The target is an Smr/MutS family protein from a Leptospiraceae bacterium, possibly a single domain of it. Its binding site combines helices with neighbouring strands and loops.

Target sequence: MREIHVRRLRYPEARRELERQLNAAFMAGERRVHVVHGVGSGRLKKMVADLVQEMGFGSVVERDALMYNPGVTVVDLFPPDQQTLKMYRG

The binder is a nanobody, numbered sequentially along its chain, that starts as: QVQLQESGGGLVQAGGSLRLSCTTSGLIDRIVFLSWFRQAPGEEREFVGAILVALGTTDYADSVKGRFTISRDNAKNTFYLQMNSLKTEDTAVYYCAAMARDPYVPGSIVTYWGQGTQVTVSS

The predicted pose of the binder on its target:
Amino acid sequence: MREIHVRRLRYPEARRELERQLNAAFMAGERRVHVVHGVGSGRLKKMVADLVQEMGFGSVVERDALMYNPGVTVVDLFPPDQQTLKMYRG
Amino acid sequence: QVQLQESGGGLVQAGGSLRLSCTTSGLIDRIVFLSWFRQAPGEEREFVGAILVALGTTDYADSVKGRFTISRDNAKNTFYLQMNSLKTEDTAVYYCAAMARDPYVPGSIVTYWGQGTQVTVSS
């Protein structure tokens, strides 16, 4: 399970790191990632949700009462087909 | 569906430059990535570079970084591969590809391919 840690990054760096790692996870065929953004003011949490919506290849998992952590956003990814994954990794 | 058509391939001397174009049509609003791949004779098709449609972020294979640049013209539904400092090992058929959300299967991404354009780099 990939964990993407942006909690200690300033906003512009956090956004770039998240974008890079979400793209990498998608092209690796990963189905779910955990983004560790912390609680704070909620600014990073909102950035995570906005970026996932904008990128268009994943969705934020709605809260699971058994697995709730306010400092972590769970993102499901829509994997590309296996032929494409082979070409990208090669 | 999404249709892609490459153009701009040809013969160029090593050290030269060439710009490829890929025109997209159909359900293009569902595209999340636009990419270039290439295939040399006897080799597997390999990744060259991609652009994330929503944010304009690009990623490139190590072998082409600093030499190749992807850009878009949204008004023409066209994206480009600018190839500079070409080497003989860049000789290949170049394909554009679009990864797009499937309109019928939620949470599914489908890849559409162009027909390819030949690039030949002579020494």

Initially, binder F33 and I109 both lean on target F26, while framework residues cover target M87 and Y88. Every structure and binding outcome here comes from computation rather than experiment. Each step makes one or more swaps in the parent sequence, the best design so far.

## Step 1: A54M/T111K

The model says A54M/T111K weakens the interface. In the parent, binder A54 grazes target E54 and M55, and binder T111 hydrogen-bonds to target D81 and T84. The variant cannot be placed reliably, so its contacts offer no explanation.

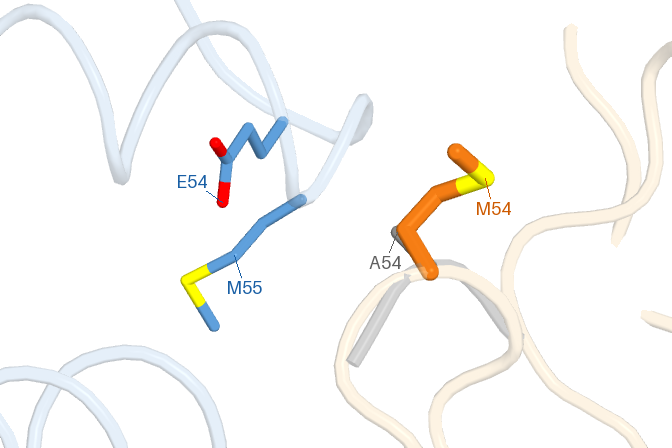
A54M, overlaid on the parent's pose near target E54 and M55, with the old side chain gray, the new orange and target residues blue. Here and below, any dashes link polar atoms that lie close in one sampled model; only those that persist from model to model count as bonds in the text.

## Step 2: R101A/G107V

The predicted affinity with R101A/G107V trails the parent's. Both original CDR3 residues lie at the interface's edge, R101 near target G56 and G107 near target F78 and P79. With no dependable pose for the variant, the cause remains open.

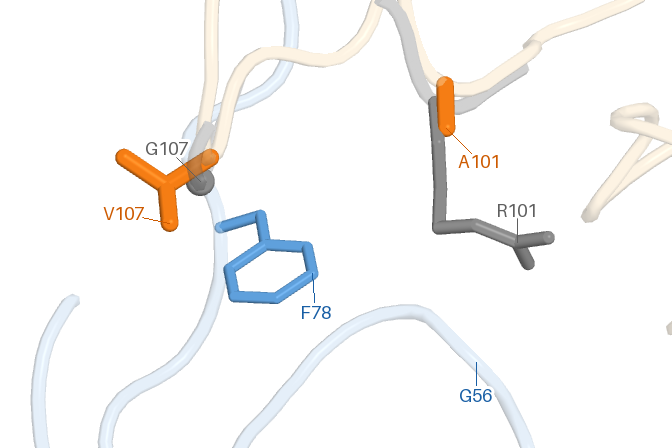
R101A/G107V beside target G56 and F78.

## Step 3: F33S

The binder bearing F33S is expected to stick about as well as the parent, which is retained. Serine gives up the CDR1 ring's packing against target N23, F26 and F57. The contacts do not explain why this costs so little.

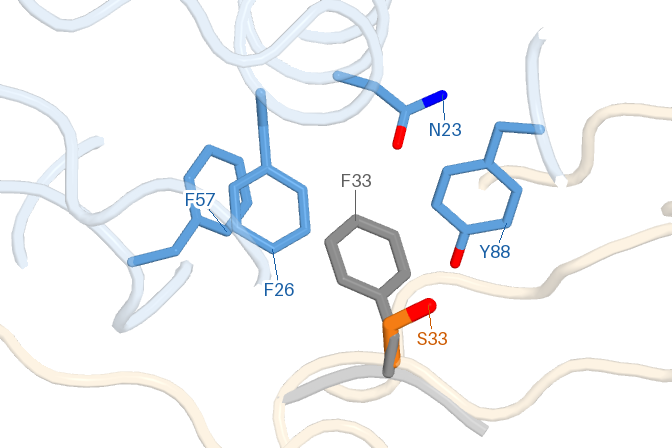
F33S with target N23, F26, F57 and Y88.

## Step 4: L52Q/G107A

In the model, L52Q/G107A greatly strengthens the interface, and both swaps carry forward. In CDR2, glutamine trades leucine's packing on target M55 and F57 for a hydrogen bond to the M55 backbone. In CDR3, alanine settles against target F78, which glycine only brushed. Either the polar bond or the added methyl group could be responsible.

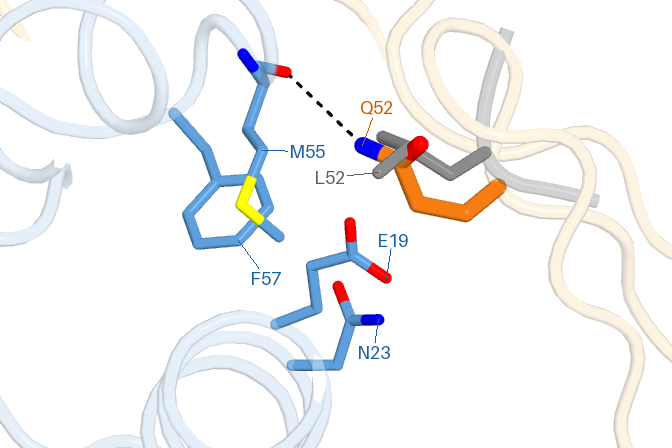
L52Q among target E19, N23, M55 and F57.

## Step 5: L55I/A107R

The computed affinity with L55I/A107R exceeds the parent's, making this the new parent sequence. Binder I55 keeps leucine's contacts with target E19 and M55 but drops L51. Binder R107 still rests on target F78, and adds a hydrogen bond to target S59 and a salt bridge with target D76. That charge pairing plausibly helps, although neither swap is tested alone.

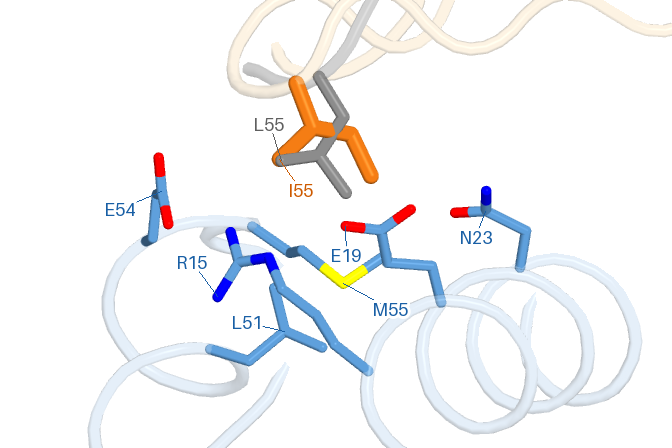
L55I near target E19, L51 and M55.

## Step 6: I109H

With I109H, the binder is predicted to stick far worse than the parent. This CDR3 position keeps target F26 and F78, and gains contact with target F57 and hydrogen bonds to the target backbone at F78 and P79. Burying a polar ring among hydrophobic residues may cost more than those bonds repay.

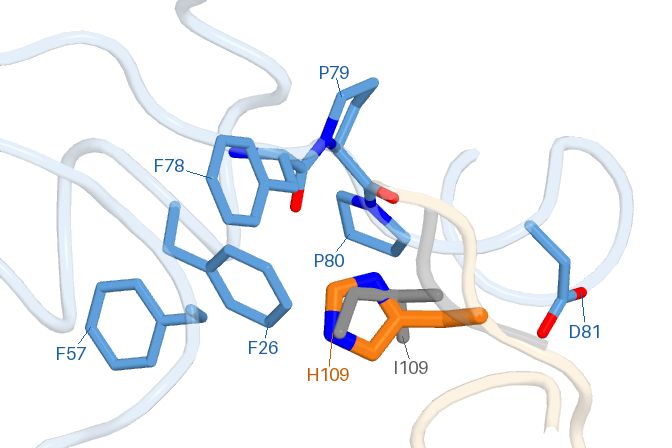
I109H amid target F26, F57, F78 and P79.

## Step 7: A54L

Modelling says A54L weakens the interface. In CDR2, alanine already touches target E54, and leucine reaches target M55 as well. The added contact does not explain the decline, though the spot may suit only a small side chain.

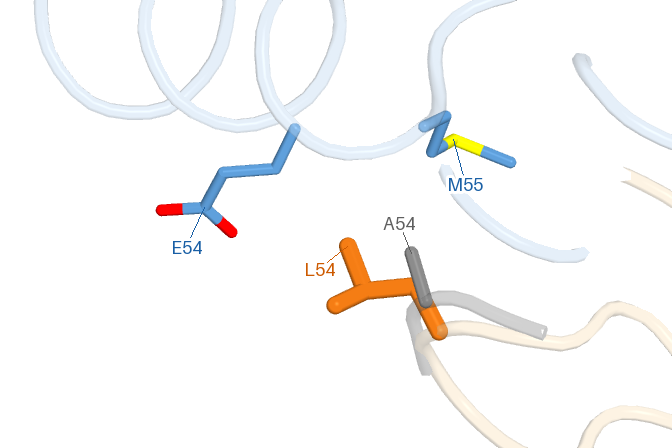
A54L against target E54 and M55.

## Step 8: R101L

The affinity predicted for R101L roughly equals the parent's, and the swap is not kept. Arginine only skims target G56, whereas leucine lies against target F78. That new hydrophobic contact apparently adds little.

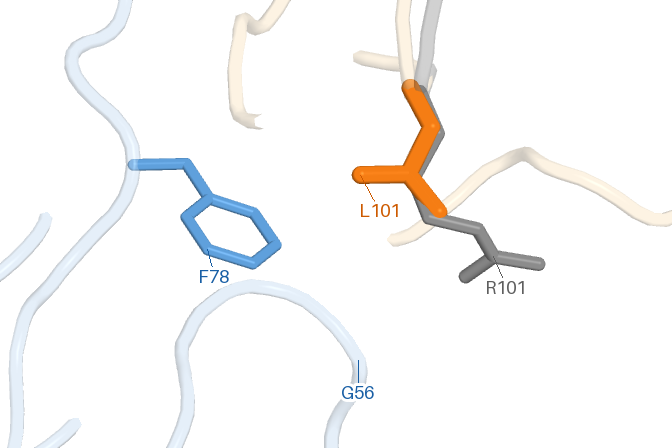
R101L with target G56 and F78.

## Step 9: F33S/Q52N

The binder carrying F33S/Q52N is expected to hold on less well than the parent. Serine again sheds the ring's packing, and the shorter asparagine loses the bond to the target M55 backbone. Since F33S alone was neutral, suspicion falls on Q52N, though that test used a different parent.

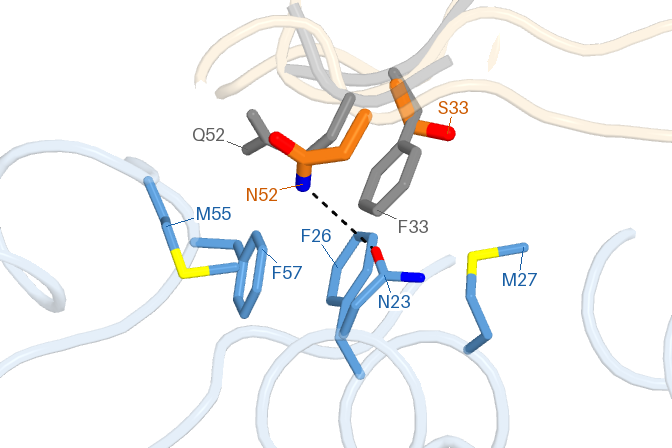
F33S/Q52N near target N23, F26, M27, M55 and F57.

## Step 10: S108G

According to the model, S108G weakens the interface. Serine hardly meets target F78, and glycine stays similarly marginal, so direct contacts explain little. Glycine may make CDR3 more flexible between binder R107 and I109, which both grip the target.

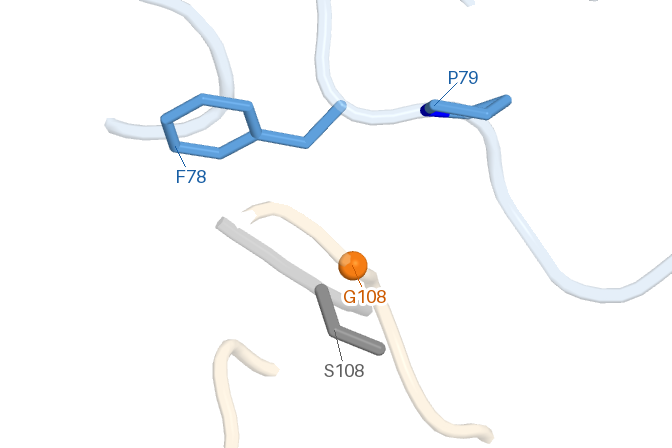
S108G beside target F78 and P79.

## Step 11: V32L/A54E

The modelled affinity with V32L/A54E falls below the parent's. Binder L32 extends from target G56 to F57, while the new glutamate sits against the target's own E54, where like charges may repel. Binder Q52 also shifts its hydrogen bond from target M55 to N23, leaving several possible causes.

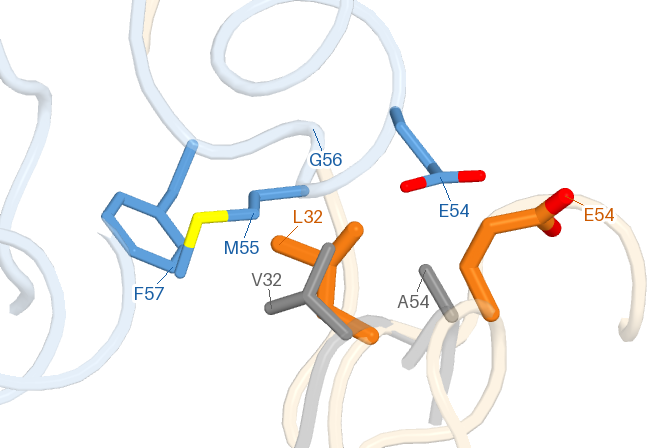
V32L/A54E with target E54, M55, G56 and F57.

## Step 12: I109F

The I109F binder is predicted to stick far worse than the parent. Phenylalanine keeps target F26 and F78 and adds F57, but binder R107 loses its links to target S59 and D76. Together with I109H, this suggests that a ring fits poorly where branched isoleucine sits.

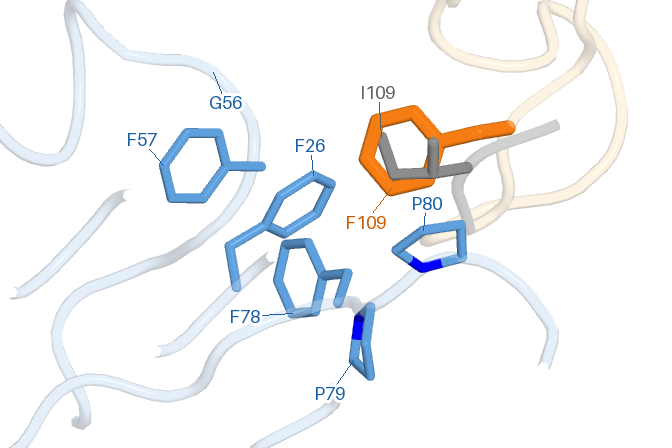
I109F among target F26, F57 and F78.

## Step 13: R101Y/T111S

The model says R101Y/T111S sharply weakens the interface. The parent's R101 makes scant contact with target G56, while its T111 bonds to target D81 and T84. Serine retains a hydroxyl, but the variant's pose is too uncertain to show what changes.

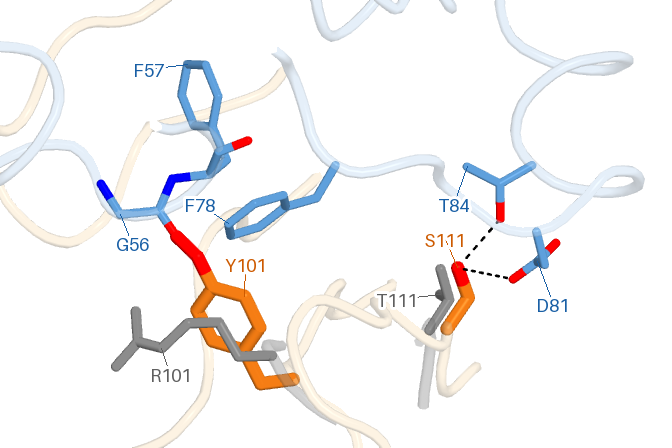
R101Y/T111S near target G56, F78, D81 and T84.

## Step 14: A97H

The predicted affinity conferred by A97H exceeds the parent's, and the swap joins the parent sequence. At the base of CDR3, alanine has no lasting target contact, whereas histidine both packs against and hydrogen-bonds to target Y88. Binder S35 also closes onto that tyrosine. These gains seem to outweigh losses elsewhere, including binder T111's bond to target D81.

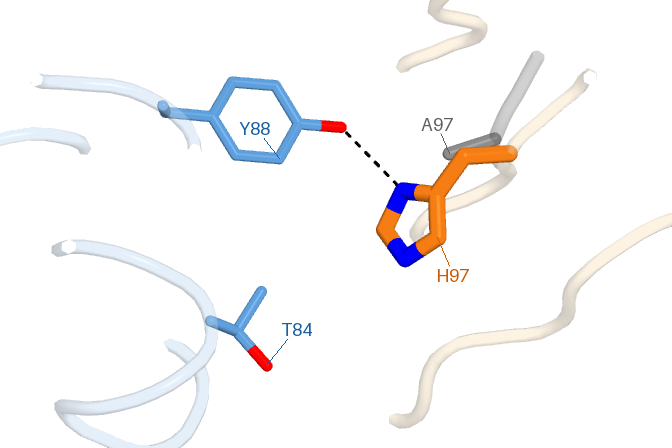
A97H beside target T84 and Y88.

## Step 15: F33N/A54P

The binder bearing F33N/A54P is expected to stick worse than the parent. Asparagine exchanges packing on target F26, M27 and F57 for a hydrogen bond to target Y88. Proline still touches target E54 but may reshape CDR2, where binder Q52 loses its bond to the target backbone.

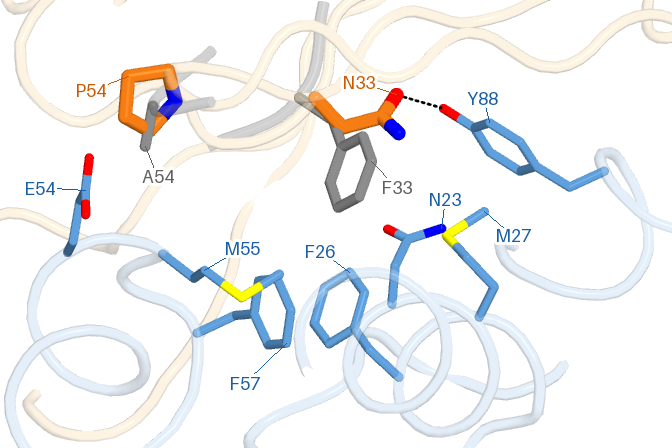
F33N/A54P with target F26, M27, E54, F57 and Y88.

## Step 16: V32L/R107L

In the model, V32L/R107L loosens the interface. Binder L107 keeps target F78 but cannot reproduce arginine's polar links to target S59 and D76. Binder L32 again reaches target F57, and binder Q52 again switches from target M55 to N23, so either swap could be at fault.

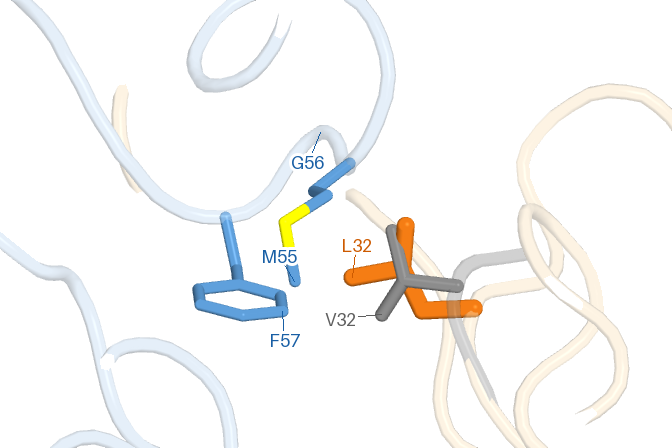
V32L near target M55, G56 and F57.

## Step 17: F33Y/Q52M

Computed affinity with F33Y/Q52M trails the parent's. Tyrosine gains a hydrogen bond to target N23 but leaves target F57. Methionine also meets target N23, yet lacks the amide that bonded to the target M55 backbone. Either loss may matter.

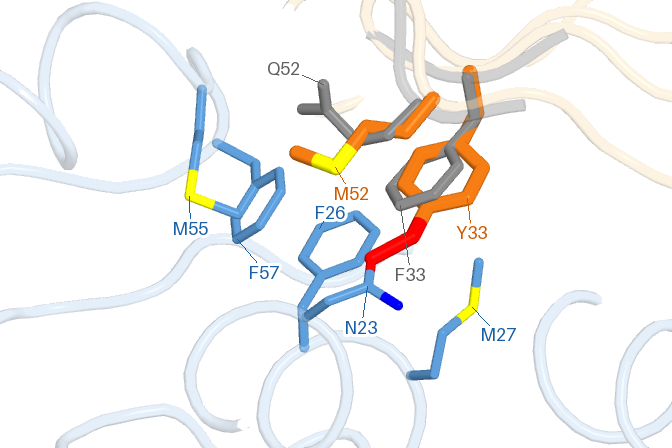
F33Y/Q52M among target N23, F26, M27, M55 and F57.

## Step 18: S35V/Q52Y

With S35V/Q52Y, the binder is predicted to hold far less tightly than the parent. Valine still touches target Y88 but has no hydroxyl to bond with it. Tyrosine rests on target N23, abandoning the target M55 backbone. Losing both polar anchors may explain the large drop.

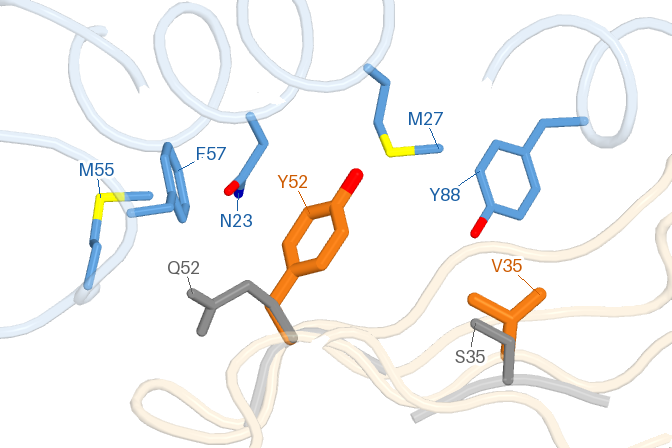
S35V/Q52Y with target N23, M55 and Y88.

## Step 19: A54F/M99T

Modelling says A54F/M99T greatly weakens the interface. Binder F54, like alanine, contacts only target E54. Binder T99 keeps target F26 and bonds to target Y88, but loses methionine's packing on target M27, P80 and Y88. Binder S35 and H97 also lose their bonds to that tyrosine, suggesting a disrupted network.

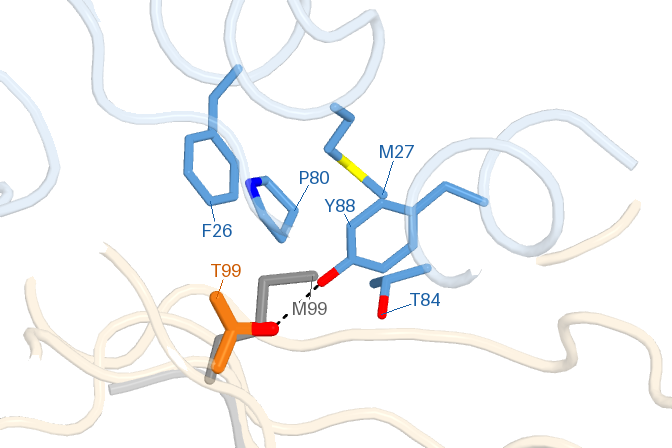
M99T amid target F26, M27, P80 and Y88.

## The resulting design

The best design, from step 14, carries L52Q/L55I/A97H/G107R and is predicted to bind far better than the start, with a confidently modelled interface.

Final sequence: QVQLQESGGGLVQAGGSLRLSCTTSGLIDRIVFLSWFRQAPGEEREFVGAIQVAIGTTDYADSVKGRFTISRDNAKNTFYLQMNSLKTEDTAVYYCHAMARDPYVPRSIVTYWGQGTQVTVSS

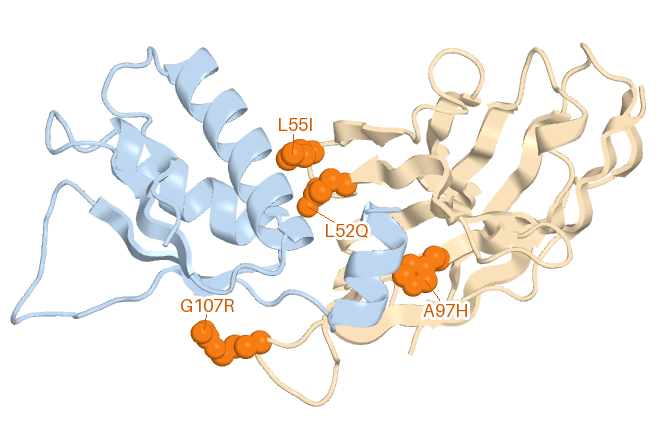
The final complex, with the target pale blue, the binder pale orange and side chains that differ from the start as orange spheres.

The predictions favor a binder that covers the target's hydrophobic patch at F26, F78 and P80 with isoleucine at 109 and, probably, methionine at 99. Around target Y88, they favor histidine at 97, supported by a serine hydroxyl at 35 and framework aromatics. Paired swaps point to glutamine at 52 for the target M55 backbone and arginine at 107 for target S59 and D76, alongside isoleucine at 55.

They disfavor rings at binder position 109, glycine at 108 and, apparently, anything larger than alanine at 54. Extra contacts alone do not raise predicted affinity: the favored side chains fit the available space while leaving their neighbours' key bonds in place.